The target is the small ribosomal subunit protein bS16 from unclassified Mycoplasmatales. The site poses a mixed chemical problem: greasy side chains (L66, I80, L84) lie among lysines (K63, K67, K81), with one acid, E77, and a loop, G69 to P72, that offers mostly backbone and small surfaces. A binder must cover the nonpolar patches while satisfying the charges around them. Every statement about binding here rests on computed structures, not on measurements.

Target sequence: MVVKIRLTQRGKKHQRSYRIIAVDSRKPRDTGKYLEELGSCHYNPRTKKIEFNLKDKDKENIKKWLKRGAQPTEATEELIKKYL

The binder is a nanobody, numbered sequentially along the chain shown. It is the first template.

Starting sequence: DVQLVESGGGLVHPGGSLRLSCAASGRLSDFYGVGWFRQAPGKDREFVAAIEIDDGRTYYADSVQGRFTISRDNDKNSVYLQMNSLKPEDTAVYYCAARLISYGGRDASKYYYWGRGTQVTVSS

Its third loop (CDR3) supplies most of the modelled contacts: L100 and I101 at L66, Y103 at Q71, K110 and Y112 at E77, and Y113 at L84. CDR1 and CDR2 mainly approach K67.

### Y32P and Y113F

This mutant changes Y32 in CDR1 to proline and Y113 in CDR3 to phenylalanine. It is inferior by the score, so the template stands. In the template, Y32 lies against target K67, while the Y113 side chain hydrogen-bonds to the backbone of L84 and covers that leucine. Neither new residue is placed reliably. Proline has no aromatic ring to offer K67, which may contribute, but the two substitutions are not separated.

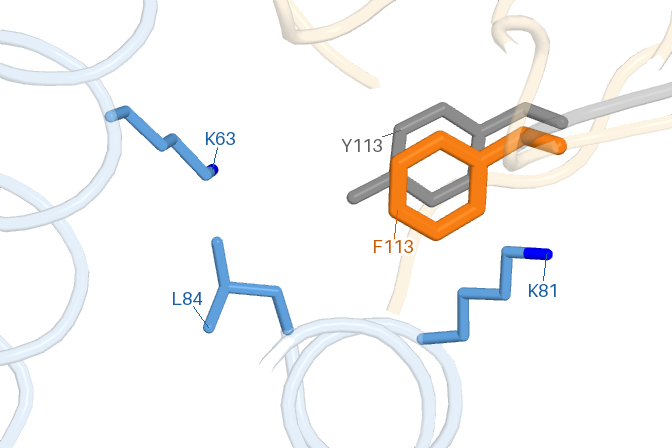
Close-up of Y113F, with the old side chain gray, the new one orange and target residues K63, K81 and L84 blue. Each close-up shows one of several predicted models, with close polar atoms joined by dashes; the text counts only contacts that most of the models share.

### Y103F

A single substitution in CDR3 replaces Y103 with phenylalanine. The mutant scores level with the template, which is retained. Both side chains rest against target Q71. The ring survives and only the hydroxyl goes; as that hydroxyl has no modelled partner here, its loss plausibly costs little.

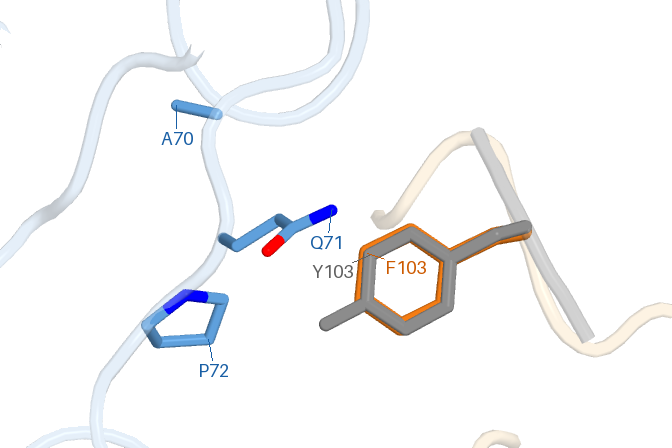
Close-up of Y103F beside target residues A70, Q71 and P72.

### E52N, L100Y, A108P and S109R

Four substitutions come together, E52N in CDR2 and the others in CDR3. The mutant is a better predicted binder and becomes the template, carrying all four forward. L100 covers target K63 and L66; Y100 keeps both, adds a hydrogen bond to K63 and reaches L84. R109 gains a backbone hydrogen bond to K81, and S102 one to the backbone of G69. Against this, D54 loses its salt bridge with K67. Positions 52 and 108 touch nothing steadily before or after. Tyrosine's larger, partly polar ring seems suited to a patch mixing lysine and leucine, though the gain belongs to the set.

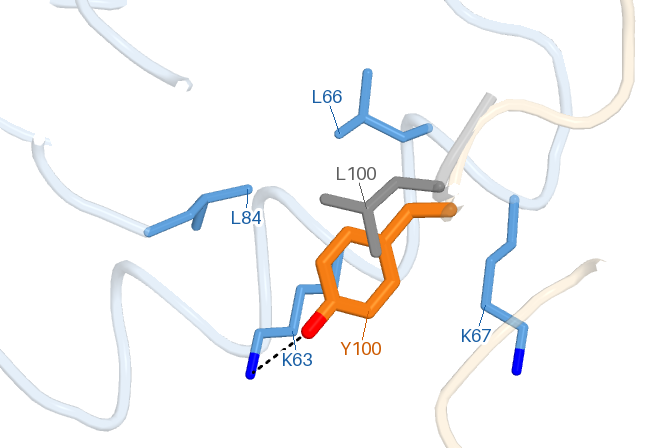
Close-up of L100Y beside target residues K63, L66, K67 and L84.

### D30S and Y100W

Here D30 in CDR1 becomes serine and Y100 becomes tryptophan. The pair is predicted to weaken binding, and the template is kept. D30 only grazes target K67, whereas Y100 bonds to K63 and covers K63, L66 and L84. The model settles neither replacement. Tryptophan's extra bulk may be unwelcome at position 100, but the serine could also contribute.

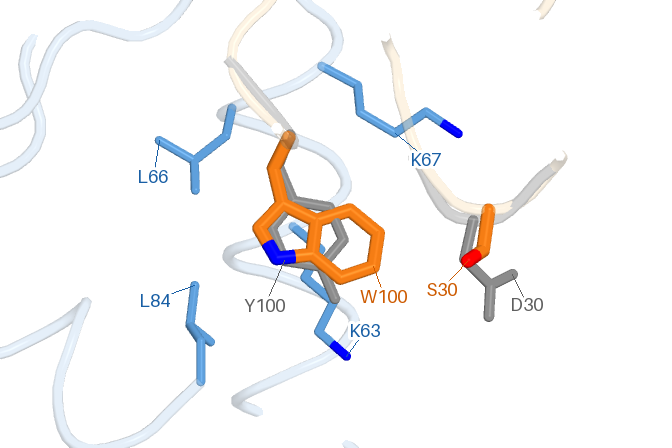
Close-up of Y100W and D30S beside target residues K63, L66, K67 and L84.

### D30N and Y100L

The same two positions now receive asparagine and leucine. This mutant, too, is predicted to bind worse, and the template does not change. N30 grazes target K67 much as D30 does. L100 still covers K63 and L66 but gives up the hydrogen bond to K63 and the contact with L84. Elsewhere, Y113 regains L84 while S102 loses its bond to G69. Leucine is nonpolar and has no ring, which may explain the poorer result, although D30N accompanies it.

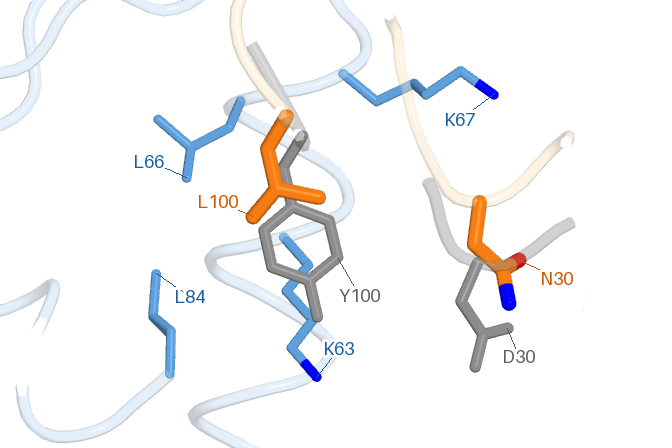
Close-up of Y100L and D30N beside target residues K63, L66, K67 and L84.

### R109S

Arginine 109, late in CDR3, returns to serine. By the score the mutant is equivalent to the template, which remains in place. The hydrogen bond to target K81 persists, presumably because the binder's backbone makes it and the side chain is incidental. The K110 salt bridge with E77 disappears, while the backbones of Y100 and K67 become hydrogen-bonded.

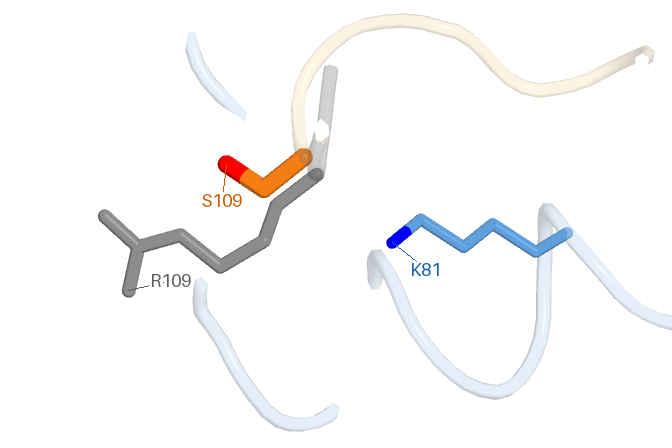
Close-up of R109S beside target residue K81.

### S102P and Y113I

Two CDR3 substitutions put proline at 102 and isoleucine at 113. The mutant is superior by the score, and both changes enter the template. S102 had bonded to the backbone of target G69; P102 instead lies against that glycine. I113 gives up the bond to the L84 backbone and only brushes the residue. Y103 gains a hydrogen bond to the backbone of A70. Proline's compact nonpolar surface may suit the glycine, but the pair shares the credit.

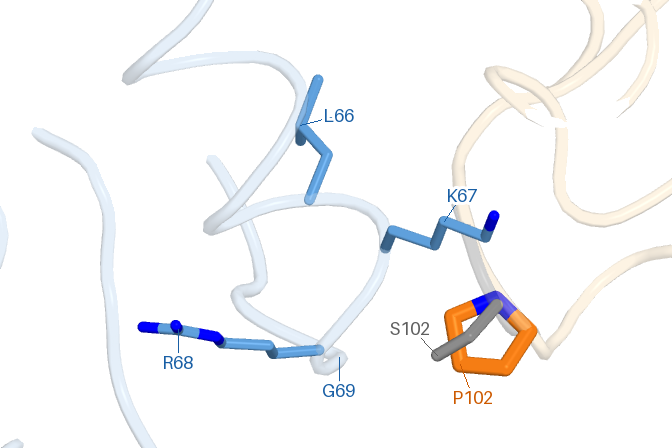
Close-up of S102P beside target residues L66, K67, R68 and G69.

### P102V and Y112D

Valine replaces P102, and aspartate replaces Y112 near the end of CDR3. The mutant is a far poorer predicted binder, leaving the template as it was. P102 rests on target G69; Y112 bonds to E77 and spreads over E77, I80, K81 and L84. Neither successor has a dependable position. Aspartate removes the ring and would bring negative charge towards E77, a likely though unisolated cause.

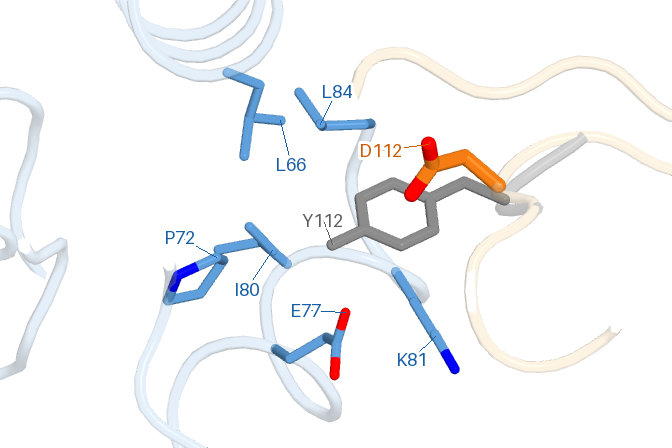
Close-up of Y112D laid onto the earlier design's pose, beside target residues L66, P72, E77, I80, K81 and L84.

### F31V, I101V, K110Y and Y112K

This mutant combines F31V in CDR1 with three CDR3 substitutions. It is predicted to bind much worse, and none is carried forward. In the template, F31 grazes target K67, I101 covers L66, K110 forms a salt bridge with E77, and Y112 makes its broad contact from E77 to L84. No replacement is confidently placed. Lysine at 112 loses the aromatic ring and adds positive charge near K81, which may be harmful, but four changes are entangled.

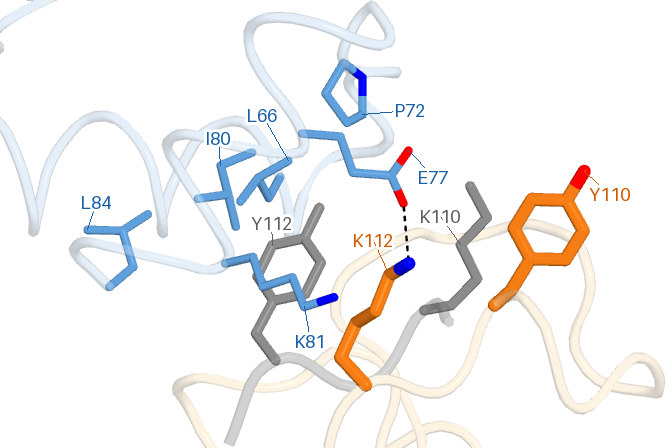
Close-up of Y112K and K110Y beside target residues L66, P72, E77, I80, K81 and L84.

### R57K, I101Y, Y103F and Y112N

One CDR2 substitution, R57K, joins three in CDR3. The mutant is inferior by the score, so the template persists. Position 57 has no steady contact either way. Y101 keeps target L66 and adds P72, and D54 recovers its salt bridge with K67. However, F103 retains only Q71, losing G69 and the bond to A70, and N112 merely grazes I80. Asparagine is too small to replace tyrosine's ring, a plausible but unisolated reason.

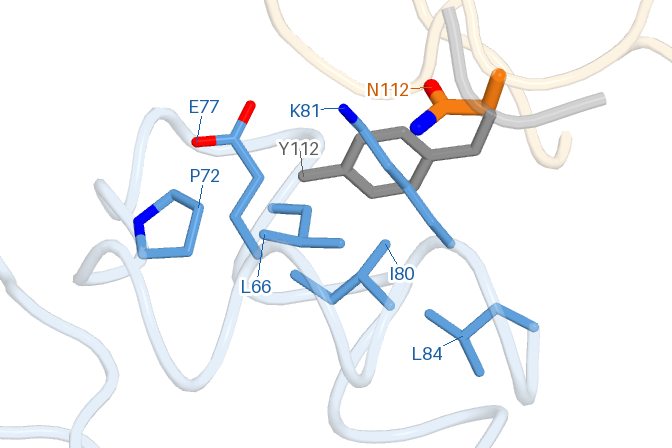
Close-up of Y112N beside target residues L66, P72, E77, I80, K81 and L84.

### I101V

Isoleucine 101, in the middle of CDR3, is shortened to valine. Alone, this substitution is predicted to strengthen binding, and it joins the template. Both side chains lie against target L66, so the contacts do not explain the gain. Valine's slightly smaller size may be easier to accommodate.

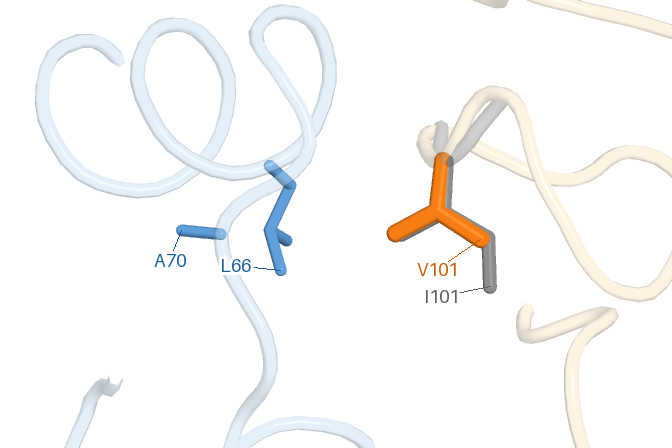
Close-up of I101V beside target residues L66 and A70.

### S29W

Serine 29 in CDR1 becomes tryptophan. The prediction barely distinguishes mutant from template, and the latter is retained. Position 29 keeps its hydrogen bond to target K67, while R27 regains a salt bridge with E60. Since the binder's backbone makes the bond to K67, the large new side chain probably has little bearing on it.

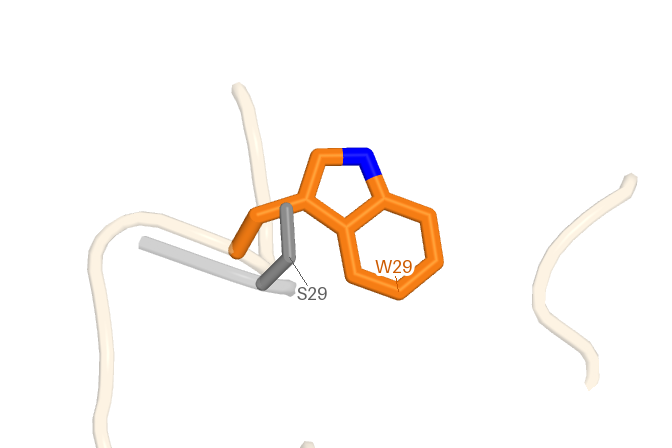
Close-up of S29W, with no target residue close enough to be drawn.

### Y100F, P102Y, Y103F and Y112A

Four CDR3 positions change at once. The mutant is far inferior by the score and is set aside. The template residues cover target K63, L66 and L84 (Y100), G69 (P102), G69 and Q71 (Y103), and E77, K81 and L84 (Y112), with hydrogen bonds from Y103 to A70 and from Y112 to E77. None of the new residues is reliably placed. Alanine at 112 removes an entire ring, perhaps the severest loss, but the set cannot be divided.

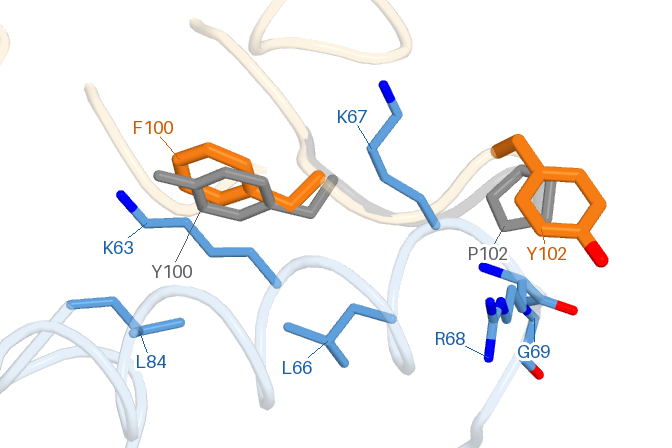
Close-up of P102Y and Y100F laid onto the earlier design's pose, beside target residues K63, L66, K67, R68, G69 and L84.

### P102D

Proline 102 alone becomes aspartate. The mutant is a much poorer predicted binder, and the template holds. P102 lies snugly against target G69; D102 makes only fleeting contact with L66, K67, R68 and G69. D54 regains its salt bridge with K67, without rescuing the score. A charged side chain probably suits this nonpolar contact badly, even with basic residues nearby.

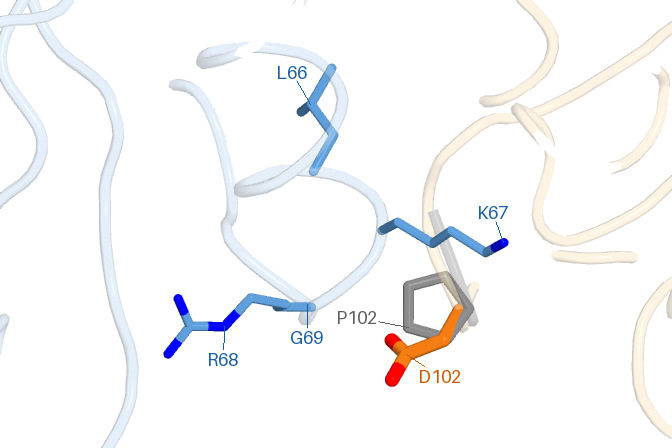
Close-up of P102D beside target residues L66, K67, R68 and G69.

### Y100A

Tyrosine 100 alone is cut back to alanine. This is predicted to weaken binding greatly, so Y100 stays in the template. The tyrosine covers target K63, L66 and L84, while A100 has no trustworthy placement. The missing aromatic surface is the likeliest reason.

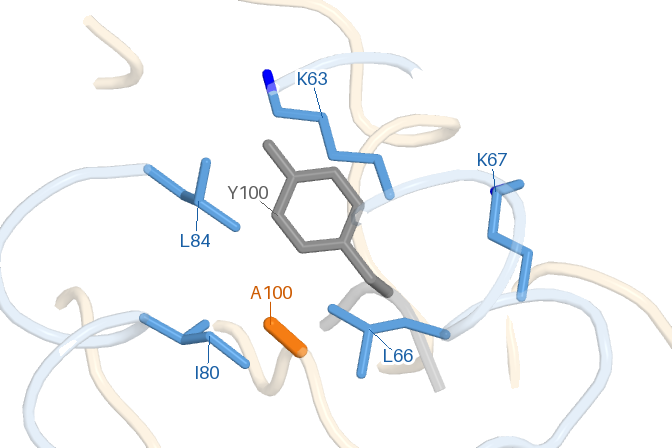
Close-up of Y100A beside target residues K63, L66, K67, I80 and L84.

### D55G, Y100L, P102S and R109S

D55G in CDR2 accompanies three CDR3 substitutions. The mutant is predicted to bind far worse, and the template is unaltered. Position 55 is idle in both, and S109 keeps the backbone bond to target K81. L100 loses K63, S102 only skims L66 and G69, V101 shifts from L66 to P72, and Y103 loses G69 and its bond to A70. Replacing proline with small, polar serine may weaken the hold on the glycine, though Y100L is an equal suspect.

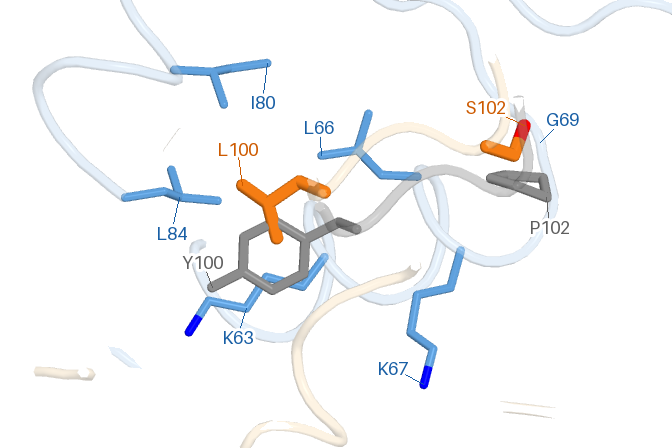
Close-up of Y100L and P102S beside target residues K63, L66, K67, G69, I80 and L84.

### Y32S, Y100Q, Y103T and R109L

Y32S in CDR1 is combined with three CDR3 substitutions. By the score the mutant falls far below the template, which survives intact. Y32 now only grazes target K67, but Y100 covers K63, L66 and L84, Y103 holds G69, A70 and Q71, and R109 has its backbone bond to K81. All four replacements lack a confident position. Glutamine and threonine supply no aromatic surface, a probable but shared cause.

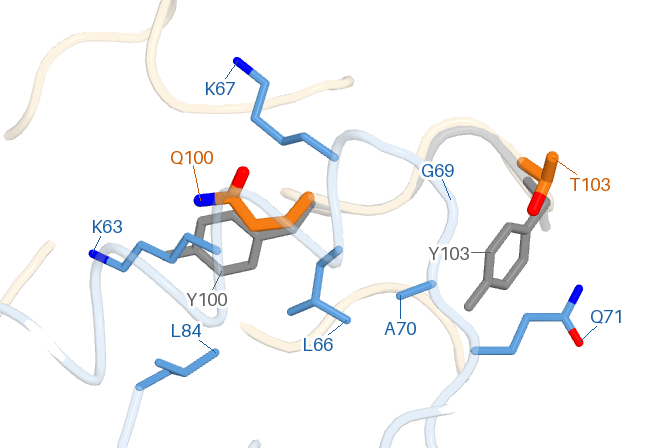
Close-up of Y100Q and Y103T laid onto the earlier design's pose, beside target residues K63, L66, K67, G69, A70, Q71 and L84.

### Y100W, R109K, Y112F and I113R

The changes here are all in CDR3. The mutant is a far poorer predicted binder, and nothing is adopted. W100 still covers target K63, L66 and L84, and R113 bonds to the backbones of K81 and L84. K109, however, has no steady contact, and F112 touches E77, I80 and K81 but loses L84 and the bond to E77. Phenylalanine's missing hydroxyl may matter, yet so many contacts remain that they do not fully explain the drop.

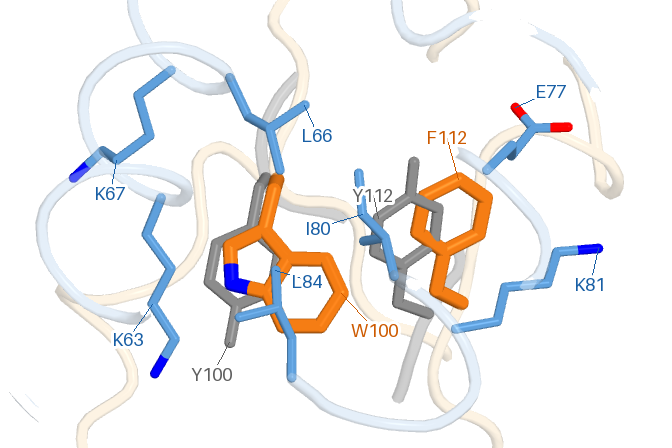
Close-up of Y112F and Y100W beside target residues K63, L66, K67, E77, I80, K81 and L84.

### The final design

The last template is the best design overall. It carries E52N, L100Y, I101V, S102P, A108P, S109R and Y113I, and is far superior to the starting design by the score, with a moderately confident predicted interface.

Final sequence: DVQLVESGGGLVHPGGSLRLSCAASGRLSDFYGVGWFRQAPGKDREFVAAINIDDGRTYYADSVQGRFTISRDNDKNSVYLQMNSLKPEDTAVYYCAARYVPYGGRDPRKYYIWGRGTQVTVSS

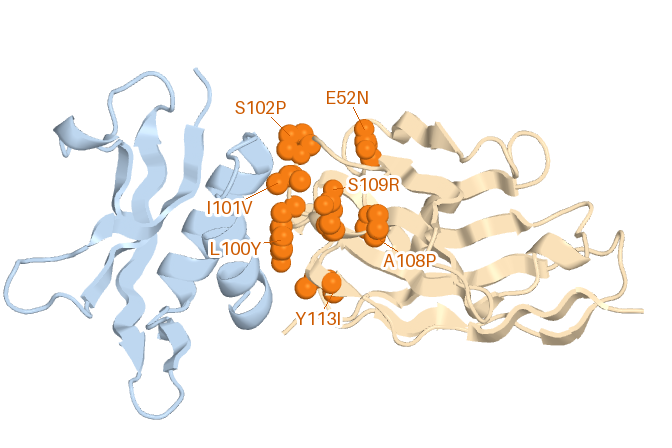
The whole final complex, target pale blue and binder pale orange, with side chains that differ from the start shown as orange spheres.

### What this site asks of a binder

The predictions favor a CDR3 that carries the interface. Position 100 calls for tyrosine over K63, L66 and L84: alanine alone is far worse, while leucine, tryptophan, phenylalanine and glutamine fail only in company. Position 102 favors proline against G69; aspartate alone is clearly disfavored, and valine, tyrosine and serine appear only in losing sets. At 101, valine is preferred to isoleucine beside L66.

Tyrosine at 112 looks valuable for its ring and its bond to E77. Every replacement there accompanies a loss, but never alone. At 103 an aromatic ring is a sensible choice: phenylalanine matches tyrosine in an early template, but is untested alone once the bond to A70 appears. K110 can pair with E77, although that salt bridge vanishes in one mutant without visible cost.

Other positions look more forgiving. Serine at 109 and tryptophan at 29 change little, as the backbone makes those hydrogen bonds, and 113 does not require tyrosine. The predictions advise against acid at 102, against trimming the ring at 100 and, more tentatively, against charged or small side chains at 112.